# Fitting an Antibody Fv to DNA Polymerase V

A surface that mixes charged and hydrophobic groups poses a double problem: a binder must cover the nonpolar side chains while supplying partners for the polar groups it takes out of water. This site on DNA polymerase V from Verrucomicrobiota combines a run of lysines, scattered carboxylates, and strands bearing tryptophan, leucine and valine.

Target sequence: MRLTPESLGISNRTACFAVRVRGSSMIGAGILDGDLALLEKKKPREGQIVAALIDGECTLKRLIWDSRLGHVLRSENPDFADLRPVQDLTVQGVLVAIVRKVE

Starting Fv: VH: EVQLQQSGAELVRPGASVKLSCTASGFDITDDYMHWVKQRPEQGLEWIGRIYPKHGQIEYDPSFQGKATITADTSSNTAYLELSSLTSEDTAVYYCTRLDPFYIEPDDYWGQGTSVTVSS VL: DIQMTQSPASLSASVGETVTITCRASGNIYRKLAWYQQKQGKSPQLLVYNADNLADGVPSRFSGSGSGTQYSLKINSLQPEDFGSYYCQHVGFIFRLTFGGGTKLEVK

Modelled complex:
Amino acid sequence: MRLTPESLGISNRTACFAVRVRGSSMIGAGILDGDLALLEKKKPREGQIVAALIDGECTLKRLIWDSRLGHVLRSENPDFADLRPVQDLTVQGVLVAIVRKVE
Amino acid sequence: EVQLQQSGAELVRPGASVKLSCTASGFDITDDYMHWVKQRPEQGLEWIGRIYPKHGQIEYDPSFQGKATITADTSSNTAYLELSSLTSEDTAVYYCTRLDPFYIEPDDYWGQGTSVTVSS
Amino acid sequence: DIQMTQSPASLSASVGETVTITCRASGNIYRKLAWYQQKQGKSPQLLVYNADNLADGVPSRFSGSGSGTQYSLKINSLQPEDFGSYYCQHVGFIFRLTFGGGTKLEVK
């Protein structure tokens, strides 16, 4: 089976991009260092994982609701509770797939 | 197609209250920020406040605390603005709007505005 | 809270002239700024988002620029339909909207 934007449910191919996952900030979501993350440029919804540009680096975070701060971004690592308000960074896109080479 | 349809013009007496409505079609207000904006004749845009209906969370500009009450009814897909203790300063056009808070795509919609006139 | 200072408050210009409207933010807004056009009796219409991205259908004579706290809207070679009011807008903390005071662009 060929992995294409259409086979992954992506409706706008020109809005898709990929990033290589670095580090452990998302291990609680089953996303590991070295994974290839496929993203779509679209409006995020609560509970989705997004790519965000922070200090010149693109990282993955989960979009959640905080009763005090509103929409915030959170690492999915139980050892860290790093909440970043979405107004302080640039959302690049929504995670739609993870590709991992299994060896 | 997204639309925000606002209720009709209001002519009201000082001291009364009025409740304006904004009904959305083409999207579900539950997962969106619904804003209210005031514009007095020949003047600029003033943010009143907004509601996020999914969590029932509301924010007001401090200058509208005690004046404005924002609510939403997700079953009718409608946001409301109630204005109390009306004075001539409340004579304005009131807009409802949905804006993209993430700045990813142009995804903003404005209602047509509701004129409120507070007669002496 | 971020405050937006827009200038000038009014501007007279002739068709064919180039004009620039500015907005200053009280703190860094990371290019998260929109420009709106409002014609008499109408709702605001989006021109520019993310400081320099034109909304669909907006003529290329409009351009936005800026970073940090200083932002501008430039209109090259004004057309008759460009006269009206202009507002900058920012979505801030806890999704508060902040508008500039507006610029009324009138024909000379």

The prefixes H: and L: mark the binder's heavy and light chains, and unprefixed residues belong to the target. Numbering is sequential along each chain. All structures, and all verdicts on whether binding rises, falls or holds, are computed rather than measured.

At the start, CDR-H2 meets Glu46, Trp65 and His71, CDR-H3 lies against Pro44 and Val91, and the light chain reaches Leu69 and the stretch from Val86 to Leu89. Each variant is built on, and compared with, the best design so far, called the working design.

## 1. H:His55 and L:Val91

The variant H:p.His55Ile/L:p.Val91Leu is predicted to bind far more weakly. In the starting design, H:His55 hydrogen-bonds to Glu46 and lies against Trp65, while L:Val91 only grazes Gln87. Isoleucine cannot make that hydrogen bond, but the variant has no reliably modelled pose, and neither replacement can be blamed individually.

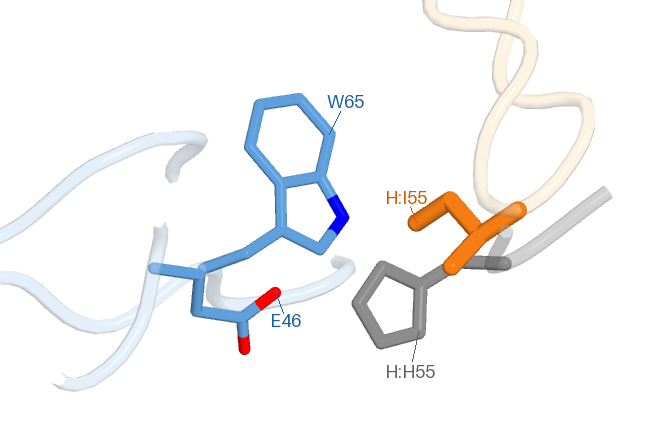
H:p.His55Ile near Glu46 and Trp65, with the old side chain gray, the new one orange and target residues blue. Each close-up shows one of several predicted models, with close polar atoms joined by dashes; some don't hold up in repeat predictions, and the text doesn't count them.

## 2. L:Val91

L:p.Val91Gly scores below the working design. Beyond the faint touch on Gln87, the binder shifts and loses hydrogen bonds from L:Lys32 to the Val86 backbone and from the L:Gly92 backbone to Gln87. The valine may matter mainly as a support for CDR-L3.

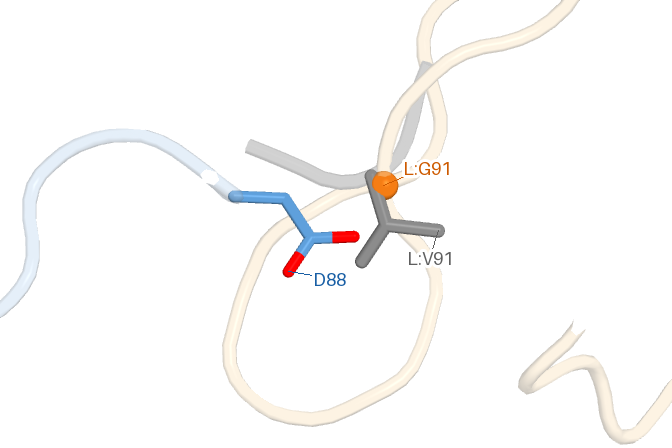
L:p.Val91Gly near Asp88, with the old binder laid onto the new pose.

## 3. H:Phe102 and L:Ile94

H:p.Phe102Leu/L:p.Ile94Val is predicted to bind more tightly and becomes the working design. Where phenylalanine covers Pro44, Leu63, Val86 and Val91, H:Leu102 sits against Leu89 and Val91 and forms a main-chain hydrogen bond with Val91. The side chain at L:94 leaves Leu69 for the stretch from Pro85 to Asp88.

In the shifted pose, H:Asp100 forms a salt bridge with Lys43, H:Tyr103 hydrogen-bonds to the Lys42 backbone, and H:Tyr33 leaves His71. An unfavorable approach between the positive charges of H:Arg98 and Lys43 also disappears. Smaller side chains may permit this reseating, although the credit belongs to the pair.

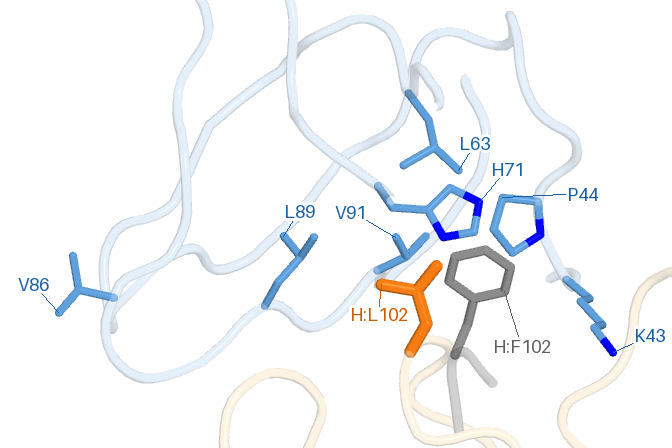
H:p.Phe102Leu among Pro44, Leu63, Val86, Leu89 and Val91.

## 4. L:Gly92

By the model, L:p.Gly92Ser is less likely to bind. Neither residue makes steady contact with the target. Elsewhere, H:Leu102 loses its packing against Val91, so any effect is probably indirect.

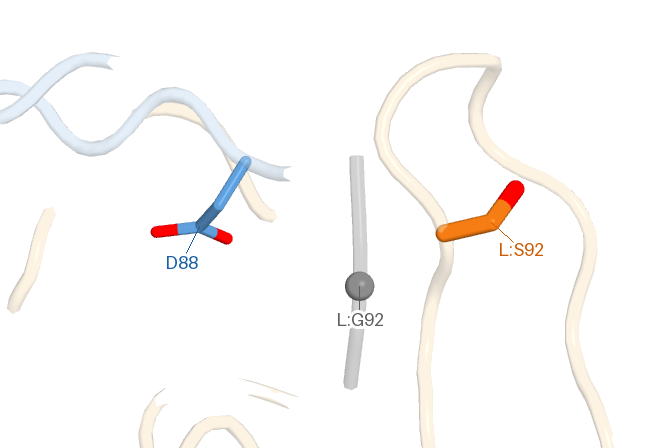
L:p.Gly92Ser near Asp88.

## 5. H:Leu102

H:p.Leu102His is computed to be strongly unfavorable. Histidine merely brushes Val91, giving up the leucine's packing and main-chain hydrogen bond. The pose shifts, H:Tyr103 loses Lys42, and H:Arg98 again approaches Lys43. A polar ring appears poorly suited to the hydrophobic patch formed by Leu89 and Val91.

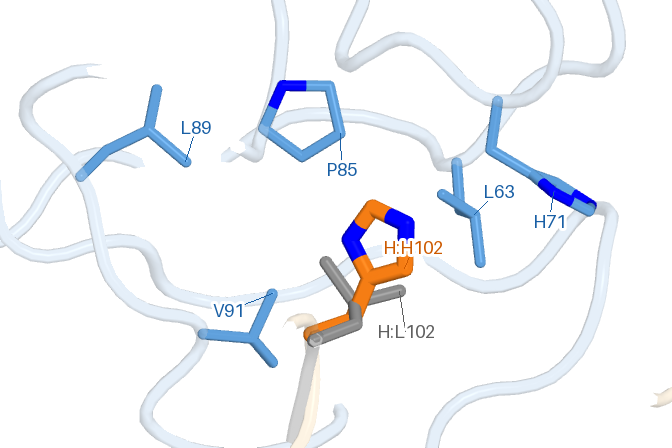
H:p.Leu102His among Leu63, His71, Leu89 and Val91.

## 6. L:Phe93

L:p.Phe93Tyr scores above the working design and takes its place. Tyrosine keeps the phenylalanine's packing against His71 and Leu89 and adds hydrogen bonds to the side chain and backbone of His71. The likely lesson is that a hydroxyl pays when an already seated ring holds it beside polar partners.

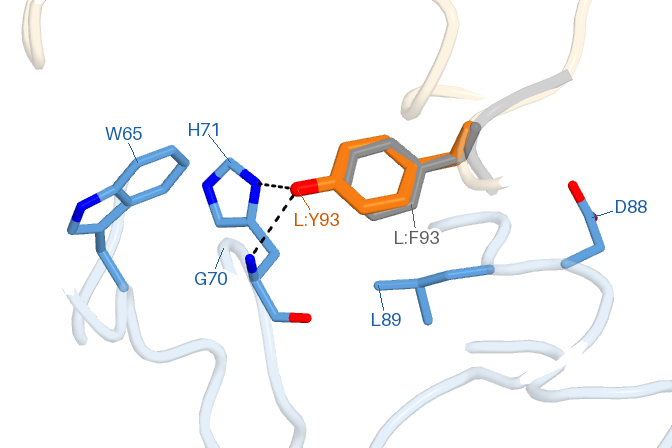
L:p.Phe93Tyr beside Gly70, His71 and Leu89.

## 7. H:Asp107

H:p.Asp107Glu leaves predicted binding essentially unchanged and is not kept. The replacement lengthens the side chain while preserving its charge, and neither form steadily touches the target in this comparison.

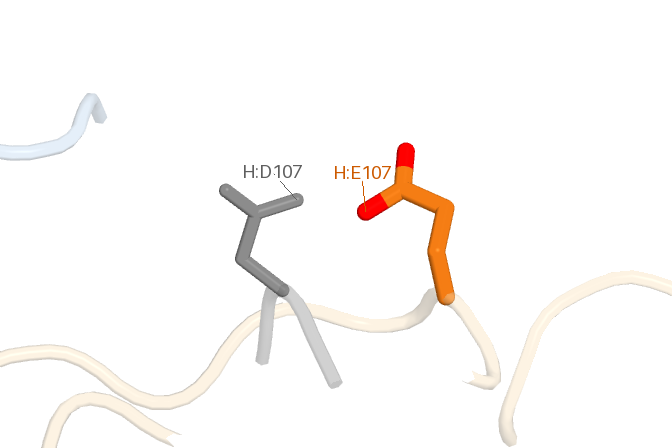
H:p.Asp107Glu, with the old binder laid onto the new pose and no target residue close enough to draw.

## 8. H:Lys54 and L:Tyr93

The model expects H:p.Lys54Gln/L:p.Tyr93His to bind more weakly. Neutral glutamine gives up the lysine's salt bridge and scarcely reaches Glu46. L:His93 rests against Pro85 and Asp88, abandoning Leu89 and the hydrogen bonds to His71. Either loss could account for the decline.

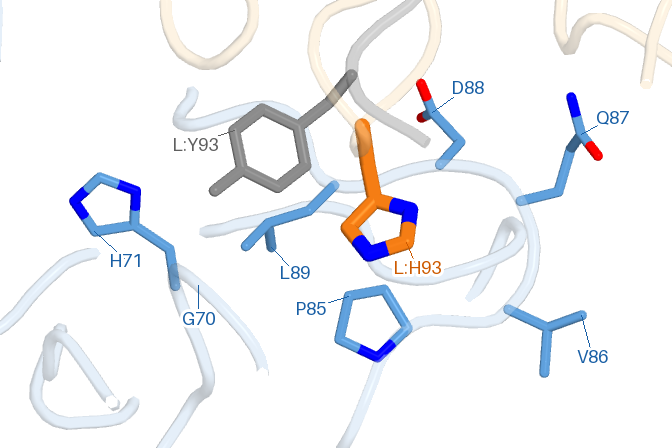
L:p.Tyr93His with His71, Pro85, Asp88 and Leu89.

## 9. H:Tyr52 and H:Ile104

H:p.Tyr52Ile/H:p.Ile104Tyr scores far below the working design. H:Ile52 still touches Trp65 but lacks the tyrosine's hydrogen bond to Glu46 and its packing against His71. H:Tyr104 retains a main-chain hydrogen bond with Val91, yet loses the isoleucine's contacts with Thr90 and Gln92. L:Tyr93 also loses its hold on the His71 side chain. Side-chain shape seems to matter, though the two effects cannot be separated.

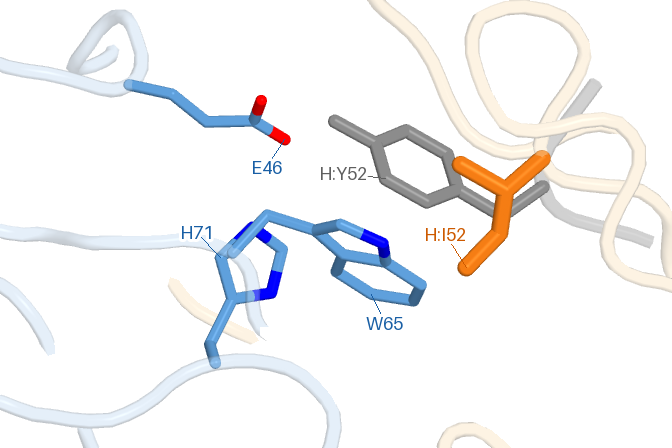
H:p.Tyr52Ile beside Glu46, Trp65 and His71.

## 10. L:Gly92

On the background that now carries L:Tyr93, L:p.Gly92Ser is computed to be roughly neutral and is set aside. Glycine grazes Asp88, whereas serine has no steady partner, and L:Lys32 trades some contact with Asp88 and Leu89 for packing against Thr90. The contacts do not explain why the outcome differs from variant 4.

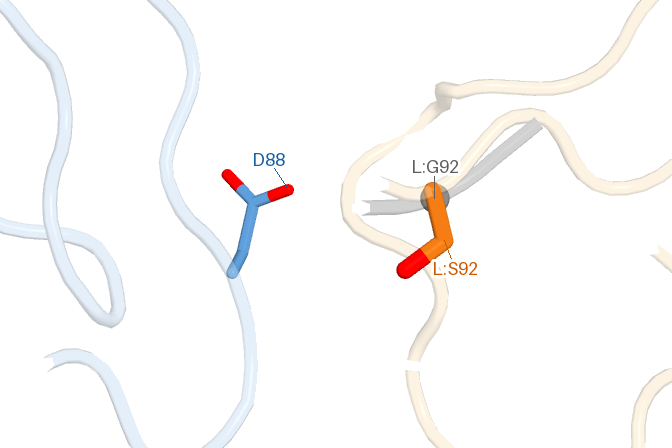
L:p.Gly92Ser in the vicinity of Asp88.

## 11. L:Lys32

With L:p.Lys32Met, the Fv is much less likely to bind, by the model. Lysine forms a salt bridge with Asp88 and hydrogen-bonds to Thr90 and the Leu89 backbone, while methionine only rests against Val86. The binder shifts, L:Tyr30 leaves Asp55 and Gly56, and H:Arg98 returns toward Lys43. Methionine has similar length, which suggests that this oxygen-rich region needs a charged or polar tip.

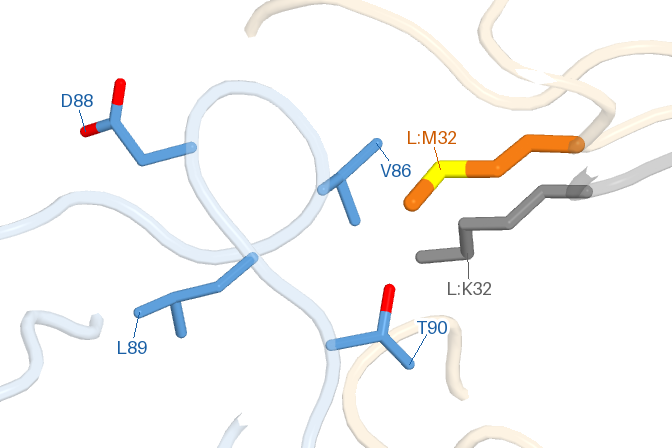
L:p.Lys32Met among Val86, Asp88, Leu89 and Thr90.

## 12. H:Tyr103

H:p.Tyr103Phe scores about level with the working design, which stands. Phenylalanine loses the hydrogen bond to the Lys42 backbone but preserves packing against Lys42, Lys43, Pro44 and Val91. It also reaches Lys41, which gains a salt bridge with H:Glu105. Either the ring does most of the work here, or the new contacts offset the loss.

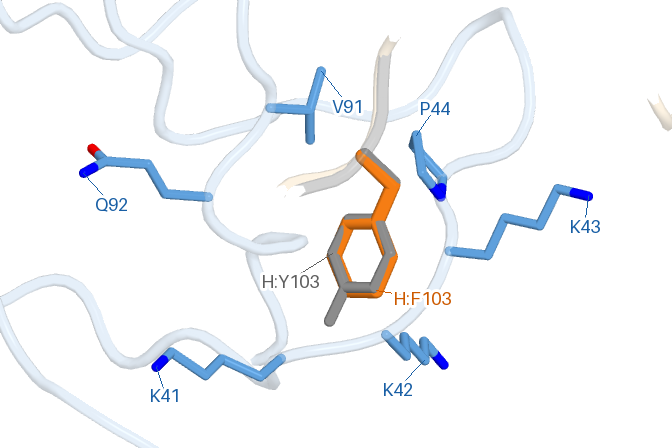
H:p.Tyr103Phe against Lys41, Lys42, Lys43, Pro44 and Val91.

## 13. L:Lys32 and L:Gly92

Tighter binding is predicted for L:p.Lys32Arg/L:p.Gly92Ser, and both replacements enter the working design. Arginine packs against Thr90 without the lysine's salt bridge or hydrogen bonds, and serine again makes no steady contact. These contacts do not explain the gain.

Serine alone is neutral on this background in variant 10, which points to arginine or to the combination. Read alongside the methionine variant, the result suggests that positive charge at L:32 matters more than a particular salt bridge.

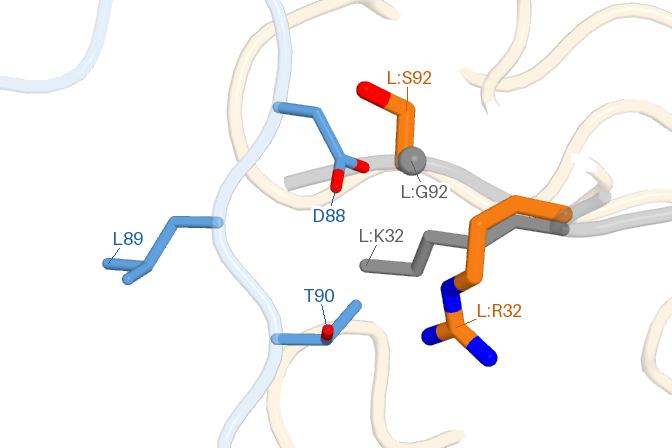
L:p.Lys32Arg/L:p.Gly92Ser near Asp88, Leu89 and Thr90.

## 14. H:Gln57

H:p.Gln57Arg makes no appreciable difference to predicted binding and is not adopted. Both side chains lie against Trp65, and the added charge finds no salt-bridge partner.

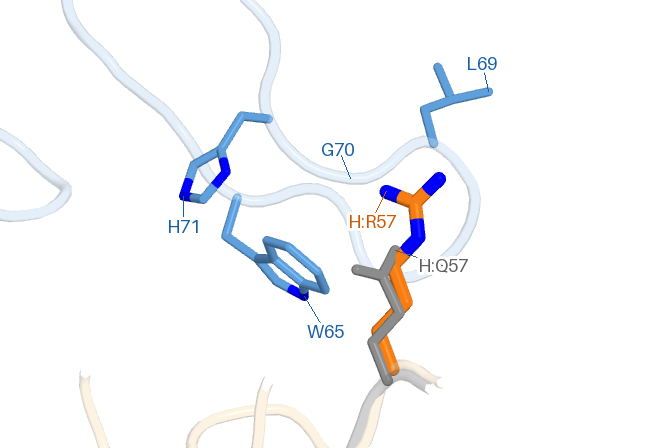
H:p.Gln57Arg near Trp65, Leu69 and His71.

## 15. L:Leu33

L:p.Leu33Val is about as likely to bind as the working design, by the model, so leucine stays. Neither residue steadily contacts the target, and the smaller side chain appears to be tolerated.

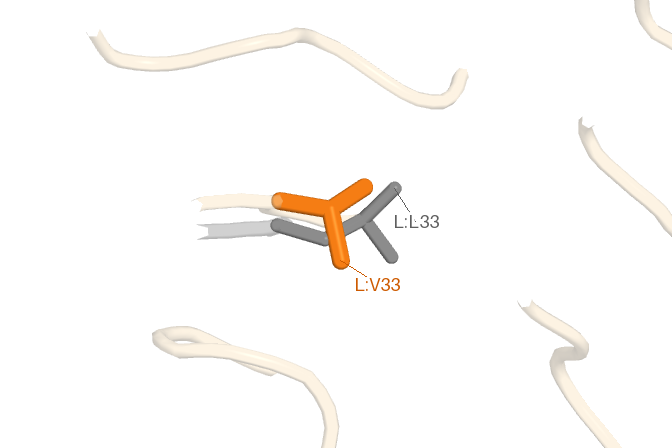
L:p.Leu33Val, with no target residue close enough to draw.

## 16. H:Ile104 and L:Val94

H:p.Ile104Ser/L:p.Val94Trp is computed to be highly unfavorable. Serine hydrogen-bonds to the Val91 backbone but forfeits the isoleucine's packing along Thr90, Val91 and Gln92. Tryptophan only skims Leu69 and Pro85, whereas valine fits against Pro85, Gln87 and Asp88. The pose shifts, H:Leu102 comes away from Leu89 and Val91, and H:Arg98 nears Lys43 again. Too little bulk at one position, too much at the other, or both may be responsible.

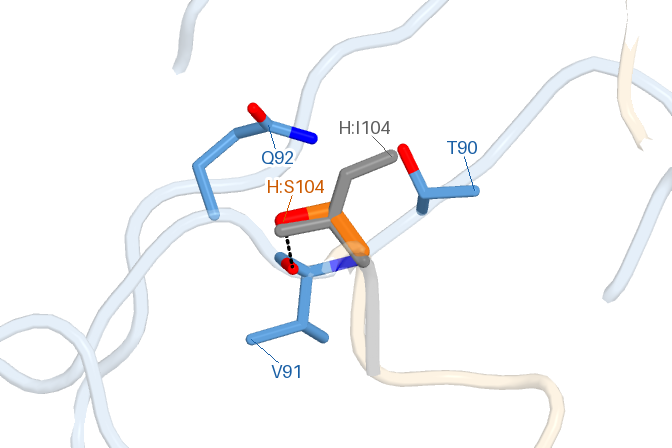
H:p.Ile104Ser beside Thr90, Val91 and Gln92.

## What the predictions favor

The best design is variant 13, which carries H:p.Phe102Leu and L:p.Lys32Arg/L:p.Gly92Ser/L:p.Phe93Tyr/L:p.Ile94Val. It scores far above the starting Fv, and its interface is predicted with confidence.

Final Fv: VH: EVQLQQSGAELVRPGASVKLSCTASGFDITDDYMHWVKQRPEQGLEWIGRIYPKHGQIEYDPSFQGKATITADTSSNTAYLELSSLTSEDTAVYYCTRLDPLYIEPDDYWGQGTSVTVSS VL: DIQMTQSPASLSASVGETVTITCRASGNIYRRLAWYQQKQGKSPQLLVYNADNLADGVPSRFSGSGSGTQYSLKINSLQPEDFGSYYCQHVSYVFRLTFGGGTKLEVK

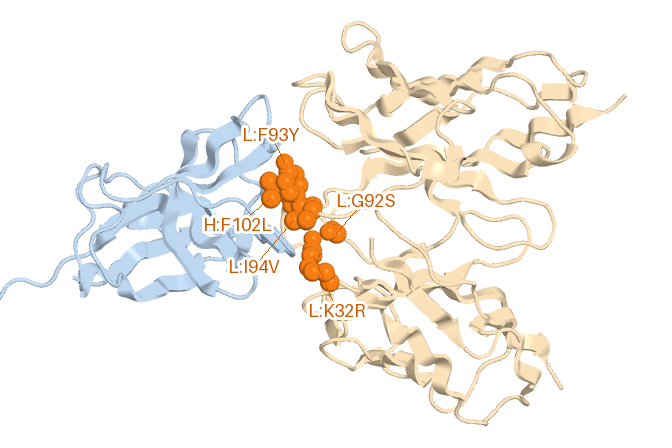
The final complex, with the target pale blue, the binder pale orange and side chains that differ from the start as orange spheres.

In the heavy chain, the predictions favor aliphatic side chains at H:102 and H:104, covering Leu89 through Gln92 while their backbones bond to Val91. An aromatic ring at H:103, with or without a hydroxyl, lies over Lys42 to Pro44. In the final model, H:Asp32, H:Asp100 and H:Asp107 pair with Lys43, while H:Tyr52, H:Lys54 and H:His55 give Glu46 polar partners, although none of these is shown to be necessary on its own.

In the light chain, the model prefers tyrosine at L:93 to bond with His71, a positive residue at L:32 near Asp88 and Thr90, and, less certainly, a compact valine at L:94. L:Tyr30 extends the interface to Asp55, Gly56 and Gln87.

The predictions argue against histidine at H:102, a nonpolar tip at L:32 and glycine at L:91. Paired replacements also counsel caution about removing the partners of Glu46 or greatly changing side-chain size at H:104 or L:94. Finally, avoid poses that bring H:Arg98 close to Lys43, a recurring feature of variants predicted to bind much more weakly.